# A minibinder against a DUF1311 domain-containing protein from Massilia atriviolacea

Target sequence: MNVPAMKYLLLSIALFAGAAARAEPPMSESMIRAVATKMGTTPAEVRRRIGADRCERVVDEMIGCSTVYLRANEIRMEEQLARAQQRLPDAKEREKLDRAQQAWIAFRDASCAYQERAHAGRTAYPLMETACQSLMTEERTRTLRGYADCRSQGC

Starting binder sequence: MEELRKYFPNKRDFEIFLEVVREASRRGIKSKREAIKLLRKIAERNGMERASELKVVYFIRQVF

Predicted structure:
């Protein structure tokens, strides 16, 4: 076995280990595009807001970054809502789900304003409210997925 | 540290914040950047949602 070939093989293995460091950023390109559309902005602006050099620097930039993640969770929630709606053949039942969803959105916003009230009047309050809303939206997504996946009448 | 408790209505977030502070102390980490990197690892291990993590980042920046 040639020693130079052995070195290149080991280097190739190390490069594959380094290729594992090519793991995707937390947000996919398709989600970045969807968030940009939802926010009325560009994919480049979305990438800029969630860049680590901005996302964790100062409170105003942290709020902008956190908003992108909230919008991503809202898109995931809306996808499960659409799936749940698609399962319902009766317009009256679809209307009941729509009303439940609208009431839930109002509840989320009011609940987070109350929960994070210790921050009221401070510059970080929108960051704290956005974090609360994002977590609640992730939880709601699971409930809606349950509706969408359910095959019984009790869904 | 206890004066910050009121700003964490979610007890889990406060516990993660305290874990970062304790582990940073154990490792001799004194910079904001290294403490935030440590938080990122702990948050990933706990399945912490990103916007919730940024809330904790805000407090890490206050104490480091």
């Amino acid at each position: 076995m040639n020693v130079p070939a052995m070195k290149y093989l080991l280097l190739s293995i190390a490069l594959f280990a380094g290729a594992a460091a090519r793991a995707e950023p937390p947000m996919s390109e398709s989600m970045i595009r969807a968030v940009a559309t939802k926010m009325g902005t560009t994919p480049a602006e979305v990438r800029r807001r969630i860049g680590a050099d901005r996302c964790e620097r100062v409170v105003d930039e942290m709020i902008g970054c956190s908003t992108v993640y909230l919008r991503a969770n809202e898109i995931r929630m809306e996808e499960q809502l659409a799936r749940a709606q698609q399962r319902l053949p009766d317009a009256k039942e679809r209307e009941k789900l729509d009303r439940a969803q609208q009431a839930w959105i109002a509840f989320r916003d009011a609940s987070c304003a109350y929960q994070e009230r210790a921050h009221a009047g401070r510059t970080a309050y929108p960051l704290m409210e956005t974090a609360c809303q994002s977590l609640m939206t992730e939880e709601r997504t699971r409930t809606l997925r349950g509706y969408a996946d359910c095959r019984s009448q009790g869904c | 540290m206890e004066e910050l408790r009121k700003y964490f209505p979610n007890k889990r977030d406060f516990e993660i914040f305290l874990e970062v502070v304790r582990e940073a102390s154990r490792r001799g980490i004194k910079s904001k950047r290294e403490a935030i990197k440590l938080l990122r690892k702990i948050a990933e291990r706990n399945g912490m949602e990103r916007a919730s993590e940024l809330k904790v980042v805000y407090f890490i920046r206050q104490v480091f």

The site on this DUF1311 protein is mostly helical. One stretch presents V59, M62, C65, S66 and Y69, and another runs from Q115 to E138, including H119, L127, M128 and A131. Loops at A20 to E24 and C55 to R57 border it. The starting binder lays its fourth helix across this surface, while its Y7 and P9 meet the target between Q115 and H119.

All structures and binding effects here are model predictions, and none is an experimental finding. Each design is made from the best one so far, the incumbent, and compared with it.

## The third helix and the entry to the fourth

The first change is R45E, in the binder's third helix, where R45 has no lasting contact with the target. Once it is introduced, the predicted interaction weakens, and the starting design remains the incumbent. The model cannot place the variant with confidence. Contacts do not explain the loss, though added negative charge may be unwelcome near a site with several glutamates.

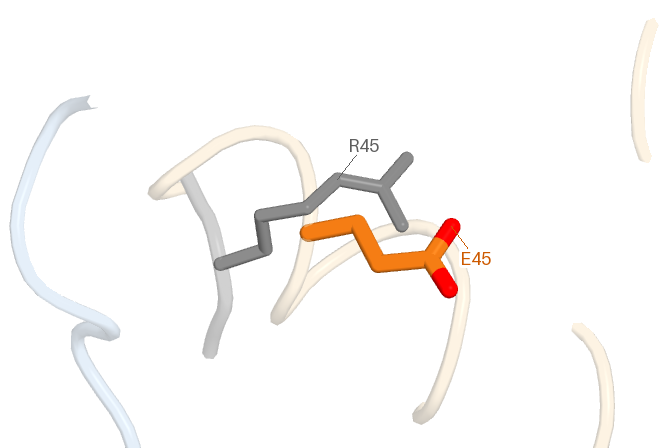
Close-up of R45E, with no target residue near enough to draw; the close-ups show the old side chain in gray, the new one in orange and target residues in blue. Only one of the repeated predictions is pictured each time, with dashes for its possible hydrogen bonds; the text goes by what most predictions agree on, which may be fewer bonds.

Binder A51, early in the fourth helix, rests against target A131, and the next design makes it A51F. The computed outcome for binding is a steep decline, and the change is dropped. No reliable pose emerges. Alanine against alanine suggests a close approach between the helices, with too little room for a phenyl ring.

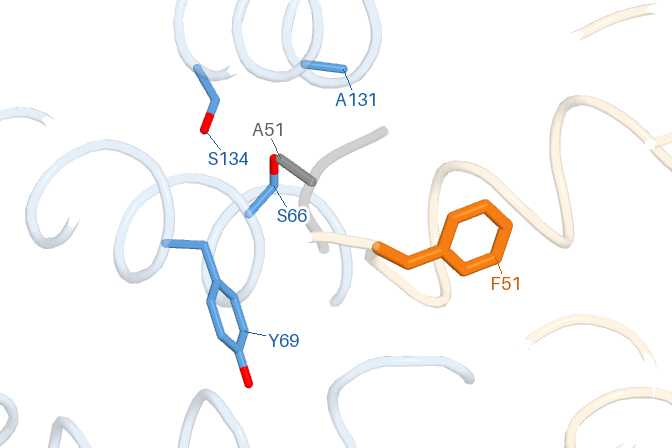
A51F laid onto the earlier design's pose, with target S66, Y69, A131 and S134.

E49R alters the binder loop leading into that helix, where E49 hydrogen-bonds to target N73 and S134. According to the structural model, it greatly increases binding, and this design becomes the incumbent. R49 forms salt bridges with target E24 and E138 and lies against both, as well as L135. Binder R50 also gains a backbone hydrogen bond to E24. The likely reason is that a long, positive side chain complements two carboxylates that the glutamate would tend to repel.

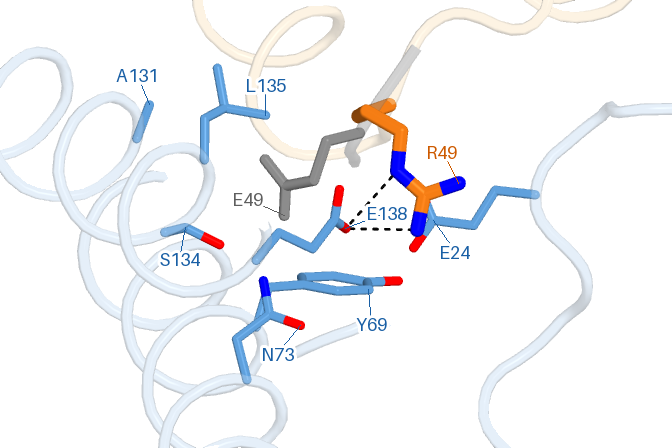
E49R among target E24, Y69, N73, A131, S134, L135 and E138.

## The loop after the first helix

Binder P9 sits against target Q115 and E116. With P9S, predicted binding is up on the incumbent, and the change is carried forward. S9 stays against Q115 and hydrogen-bonds to E116, while binder K55 loses its salt bridge to that glutamate. Proline cannot donate a hydrogen bond, so a small polar residue plausibly suits this edge better.

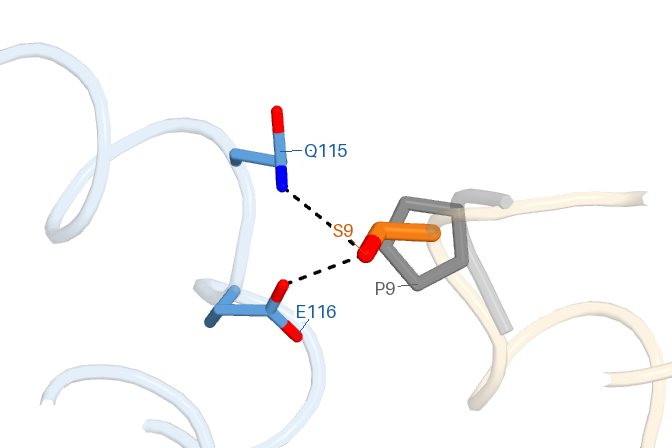
P9S beside target Q115 and E116.

## Along the fourth helix and its leading loop

L54F replaces a binder leucine that touches target C55 and S66. With it, the modelled affinity falls, so L54 stays. F54 reaches C65 and Y69 as well, but the binder shifts. Salt bridges form from binder R50 to target E24 and from binder E53 to target R22, while R49 stops packing against E138 and R50 loses its backbone hydrogen bond. The ring probably fits only by displacing the binder from a better position.

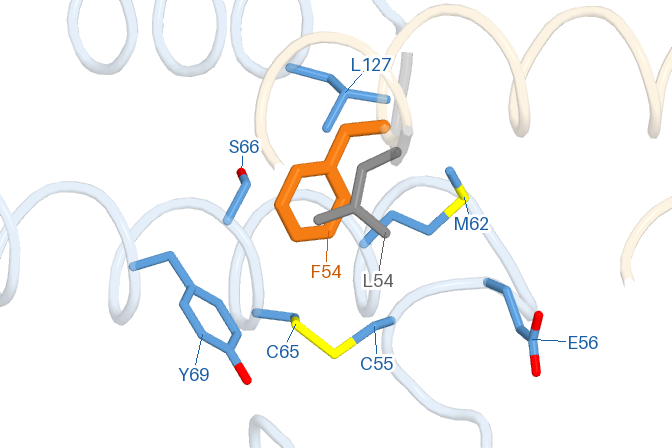
L54F with target C55, E56, M62, C65, S66, Y69 and L127.

The next design pairs R49T with A51D. In the incumbent, R49 bridges target E24 and E138, and A51 touches A131 and L135. Once both are introduced, the predicted interaction weakens sharply, and neither is kept. The model finds no dependable pose. Threonine cannot make the salt bridges, and aspartate would put a charge against a nonpolar patch, so either could be responsible.

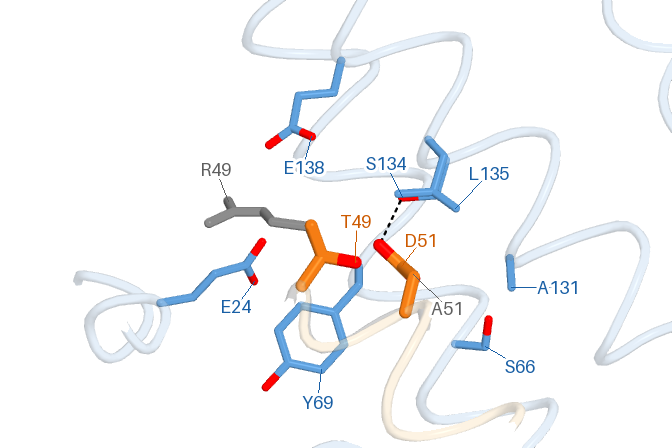
A51D and R49T, with target E24, S66, Y69, A131, S134, L135 and E138.

Near the far end of the helix, binder R61 hydrogen-bonds to the backbone of target E56 and R57 and leans on R57. It is changed by R61Y. The predicted result is a large decline in binding, and the incumbent stands. Y61 keeps the hydrogen bond to E56, loses the one to R57, and lies against E56, R57 and M62. The contacts alone hardly explain so large a loss, but a rigid ring may sit poorly against this loop.

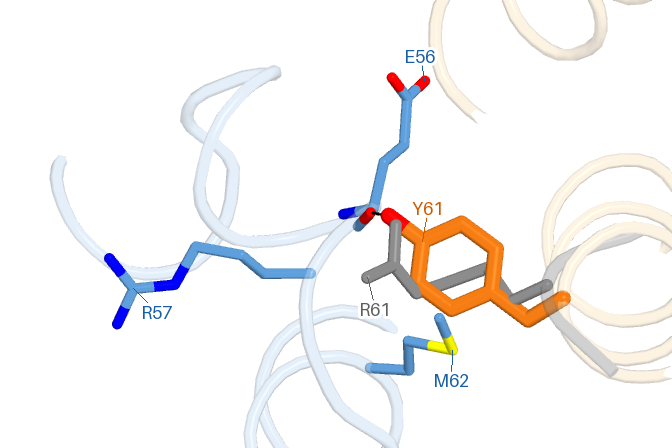
R61Y next to target E56, R57 and M62.

R49S changes only the binder arginine that pairs with target E24 and E138. In the structural model it decreases binding substantially, so R49 is retained. S49 merely grazes L135 and E138. Its salt bridges are gone, as is the backbone hydrogen bond from R50 to E24, although K55 regains its bridge to target E116. This supports the inference that position 49 needs reach and positive charge, beyond simply being rid of an acid.

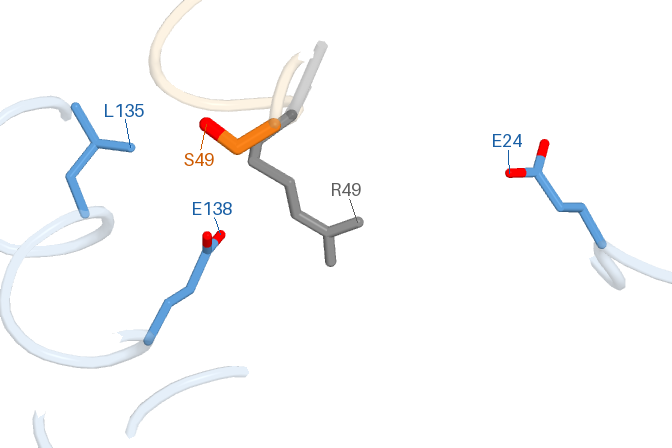
R49S with target E24, L135 and E138.

R61L again replaces the binder arginine bonded to the backbone of target E56 and R57. Computed binding goes up, making this the new incumbent. L61 gives up those hydrogen bonds and touches only M62. Elsewhere, binder L54 gains contact with target C65, and binder E53 is no longer close to the like-charged E56. Taken with the tyrosine result, this suggests that the position suits a moderately sized aliphatic group that meets the methionine without crowding the loop.

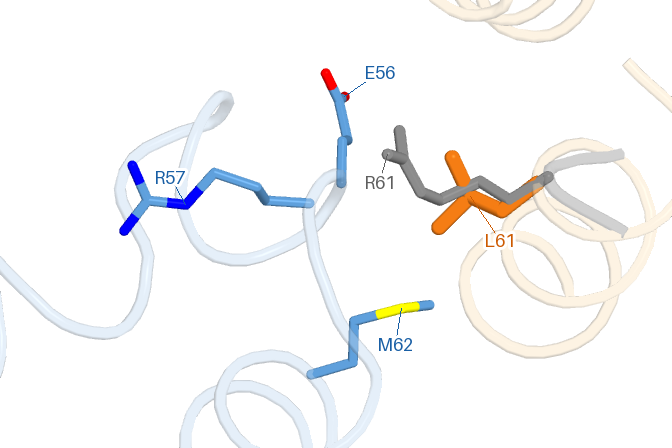
R61L next to target E56, R57 and M62.

R50N and L54I come together. Binder R50 has its backbone hydrogen bond to target E24 and lies on Y69, while L54 touches C65 and S66. With the pair, the expected affinity falls, and both are discarded. The pose shifts: N50 touches and hydrogen-bonds to E24 but leaves Y69, and I54 meets M62 and L127 instead of leucine's partners. The K55 bridge to target E116 returns. The shorter asparagine or the differently branched isoleucine could each unseat the helix, and this design does not separate them.

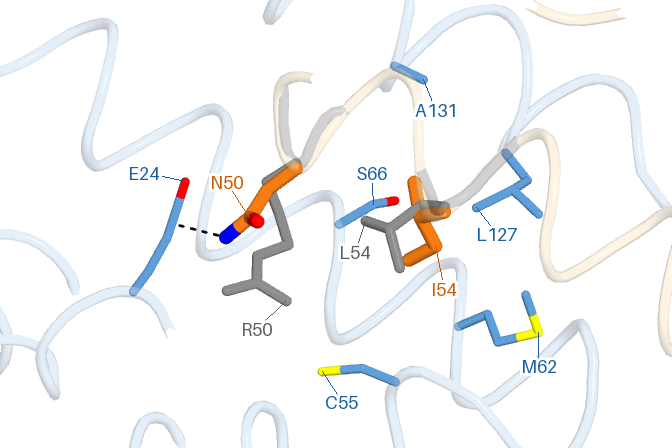
L54I and R50N, with the old binder laid onto the new pose, among target E24, C55, M62, S66, L127 and A131.

## The faces toward the target's loops

The next design combines R45K, at a binder position with no stable target contact, and L61F, where leucine touches target M62. Once they are introduced, the modelled interaction is much weaker, and the incumbent is unchanged. K45 only brushes target A20 and A21, while F61 spreads over E56, R57 and M62. Binder R50 gains a salt bridge to E56, but binder E53 is again near that acid. The resemblance to R61Y makes the ring a suspect, though R45K may contribute.

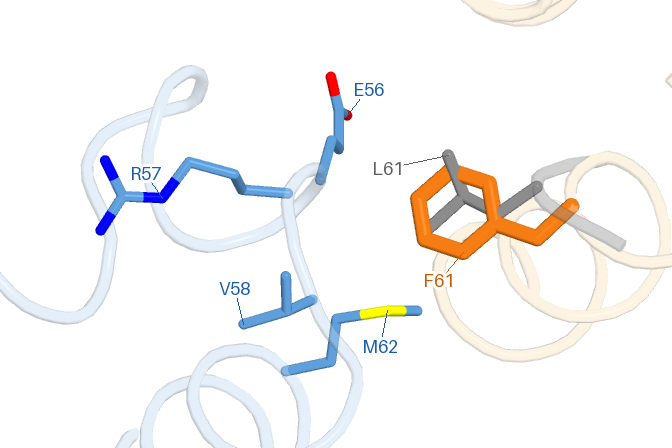
L61F with target E56, R57, V58 and M62.

E44K and R50I follow as a pair. Binder E44 touches target A23, and R50 lies on Y69 with a backbone hydrogen bond to E24. The predicted outcome is an improvement, and both changes enter the incumbent. K44 rests against target A21 and R22. I50 keeps the hydrogen bond and the Y69 contact, and also packs against E24. Isoleucine may offer the tyrosine a good nonpolar partner, and lysine may suit the acidic site overall, but neither can be credited alone.

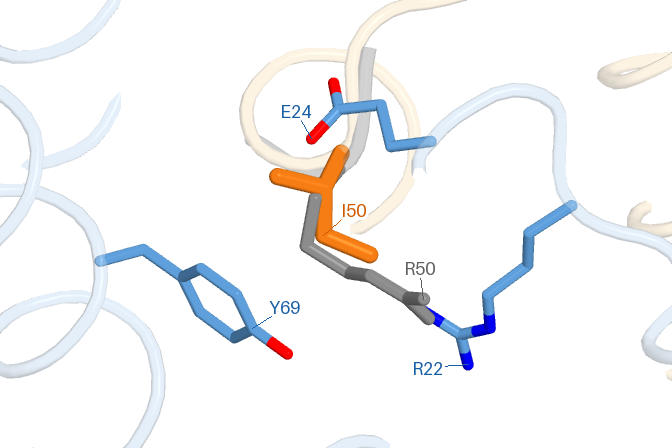
R50I with target R22, E24 and Y69.

## Around target H119, M128 and L135

Binder K55 lies across target M128 and A131, and K55I replaces it. According to the model, this severely decreases binding, so the lysine stays. The variant has no trustworthy pose. Although lysine's neighbours here are nonpolar, its flexible chain can cover them while keeping its charge near solvent or E116. A branched isoleucine probably cannot fit the same way.

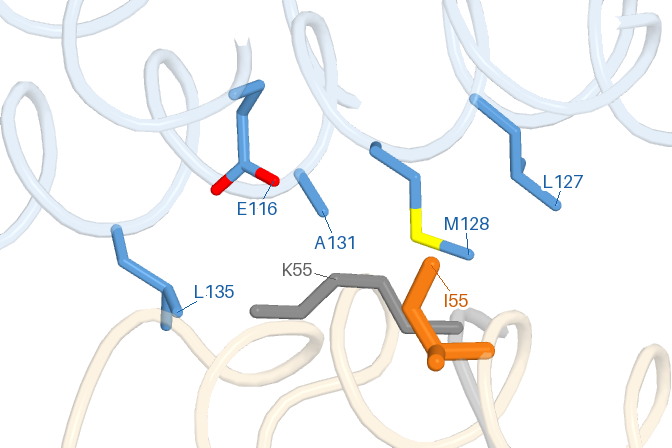
K55I among target E116, L127, M128, A131 and L135.

N10R changes a binder loop residue that makes no consistent target contact. Predicted binding is about level with the incumbent, and the change is not adopted. R10 reaches target L135, and the K55 bridge to E116 reappears. These additions may be too exposed to matter, or offset by the cost of ordering long side chains.

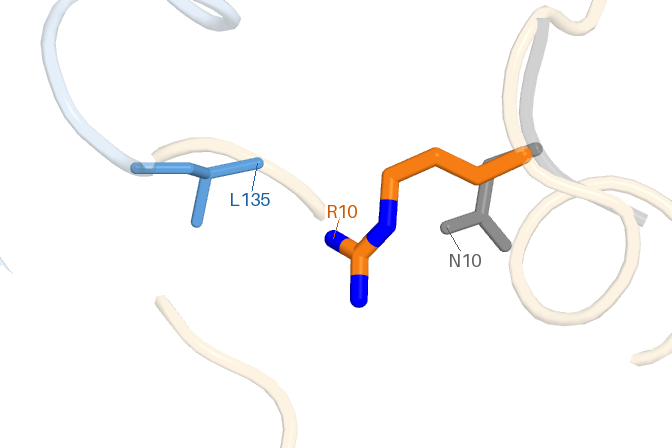
N10R beside target L135.

Y7N is then combined with A51D. Binder Y7 covers target A118 and H119, with a backbone hydrogen bond to H119, and A51 touches A131 and L135. With both changes, the computed affinity falls steeply, and they are set aside. The model gives no confident placement. A51D has now appeared in two such designs, which casts suspicion on it, but losing the tyrosine ring could also be costly.

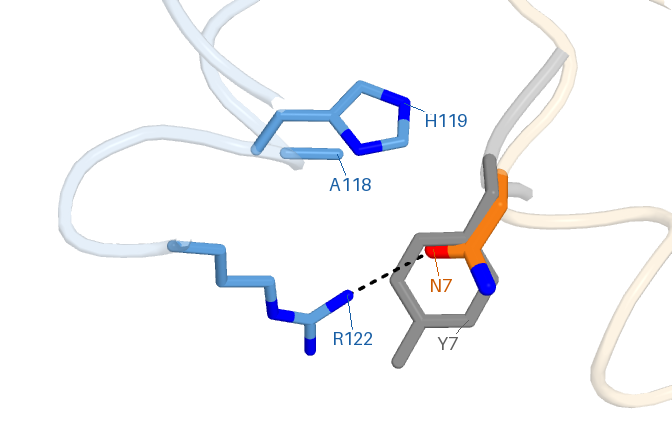
Y7N with target A118, H119 and R122.

N10R returns alongside K11E, in the binder's second helix; neither original residue holds a steady contact with the target. Once the two are introduced, the predicted interaction weakens greatly, and the incumbent stays. R10 again touches target L135 and K55 bridges to E116, while E11 finds no lasting partner. The pose shifts, taking binder S9 off target Q115 and binder K44 off target A21. Since N10R alone is neutral, K11E is implicated, at least in this combination. Direct contacts do not explain it, but longer-range repulsion from the target's acids might.

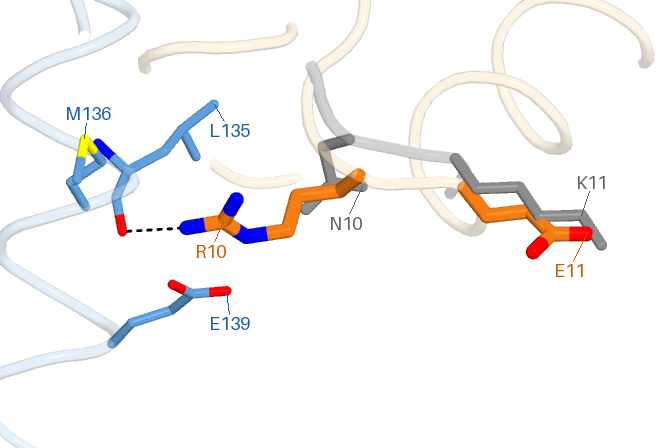
N10R and K11E, with the old binder laid onto the new pose, near target L135, M136 and E139.

## What the target wants

The best design carries P9S, E44K, E49R, R50I and R61L. It is predicted to bind far better than the start, with a confidently modelled interface.

Final binder sequence: MEELRKYFSNKRDFEIFLEVVREASRRGIKSKREAIKLLRKIAKRNGMRIASELKVVYFILQVF

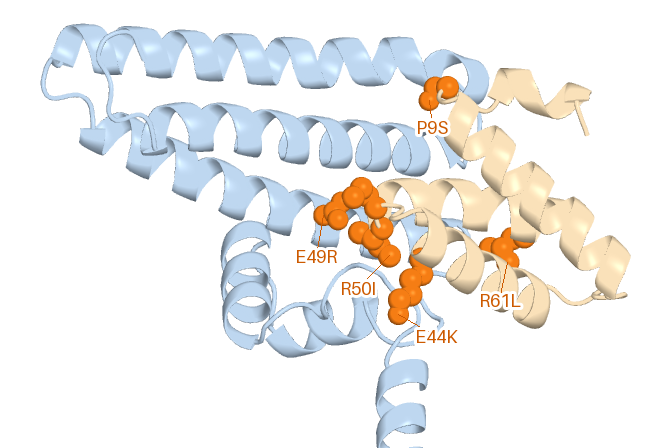
The whole final complex, with the target in pale blue, the binder in pale orange and the side chains that differ from the start as orange spheres.

The predictions most clearly favor a long, positive side chain at binder position 49, where arginine pairs with target E24 and E138. Along the fourth helix they favor a close fit: alanine at 51 against target A131 and L135, leucine at 54 against C55, C65 and S66, lysine at 55 across M128 and A131, and leucine at 61 on M62. At the edge, they favor serine at 9 as a hydrogen-bond partner for target E116. Binder K44 and I50 are supported only as a pair.

Binder V57, Y58 and F59 supply nonpolar packing against target V59, M62, H119, A124, L127 and M128, and binder R40 bridges to target E56, but none of these is varied. Binder Y7, on target A118 and H119, is never changed alone.

The predictions argue against aromatic rings at binder positions 51, 54 and 61, a short side chain at 49, and isoleucine at 55. Every design that introduces an acidic residue also fares worse, even where that residue has no direct target contact, although most of these carry a second change.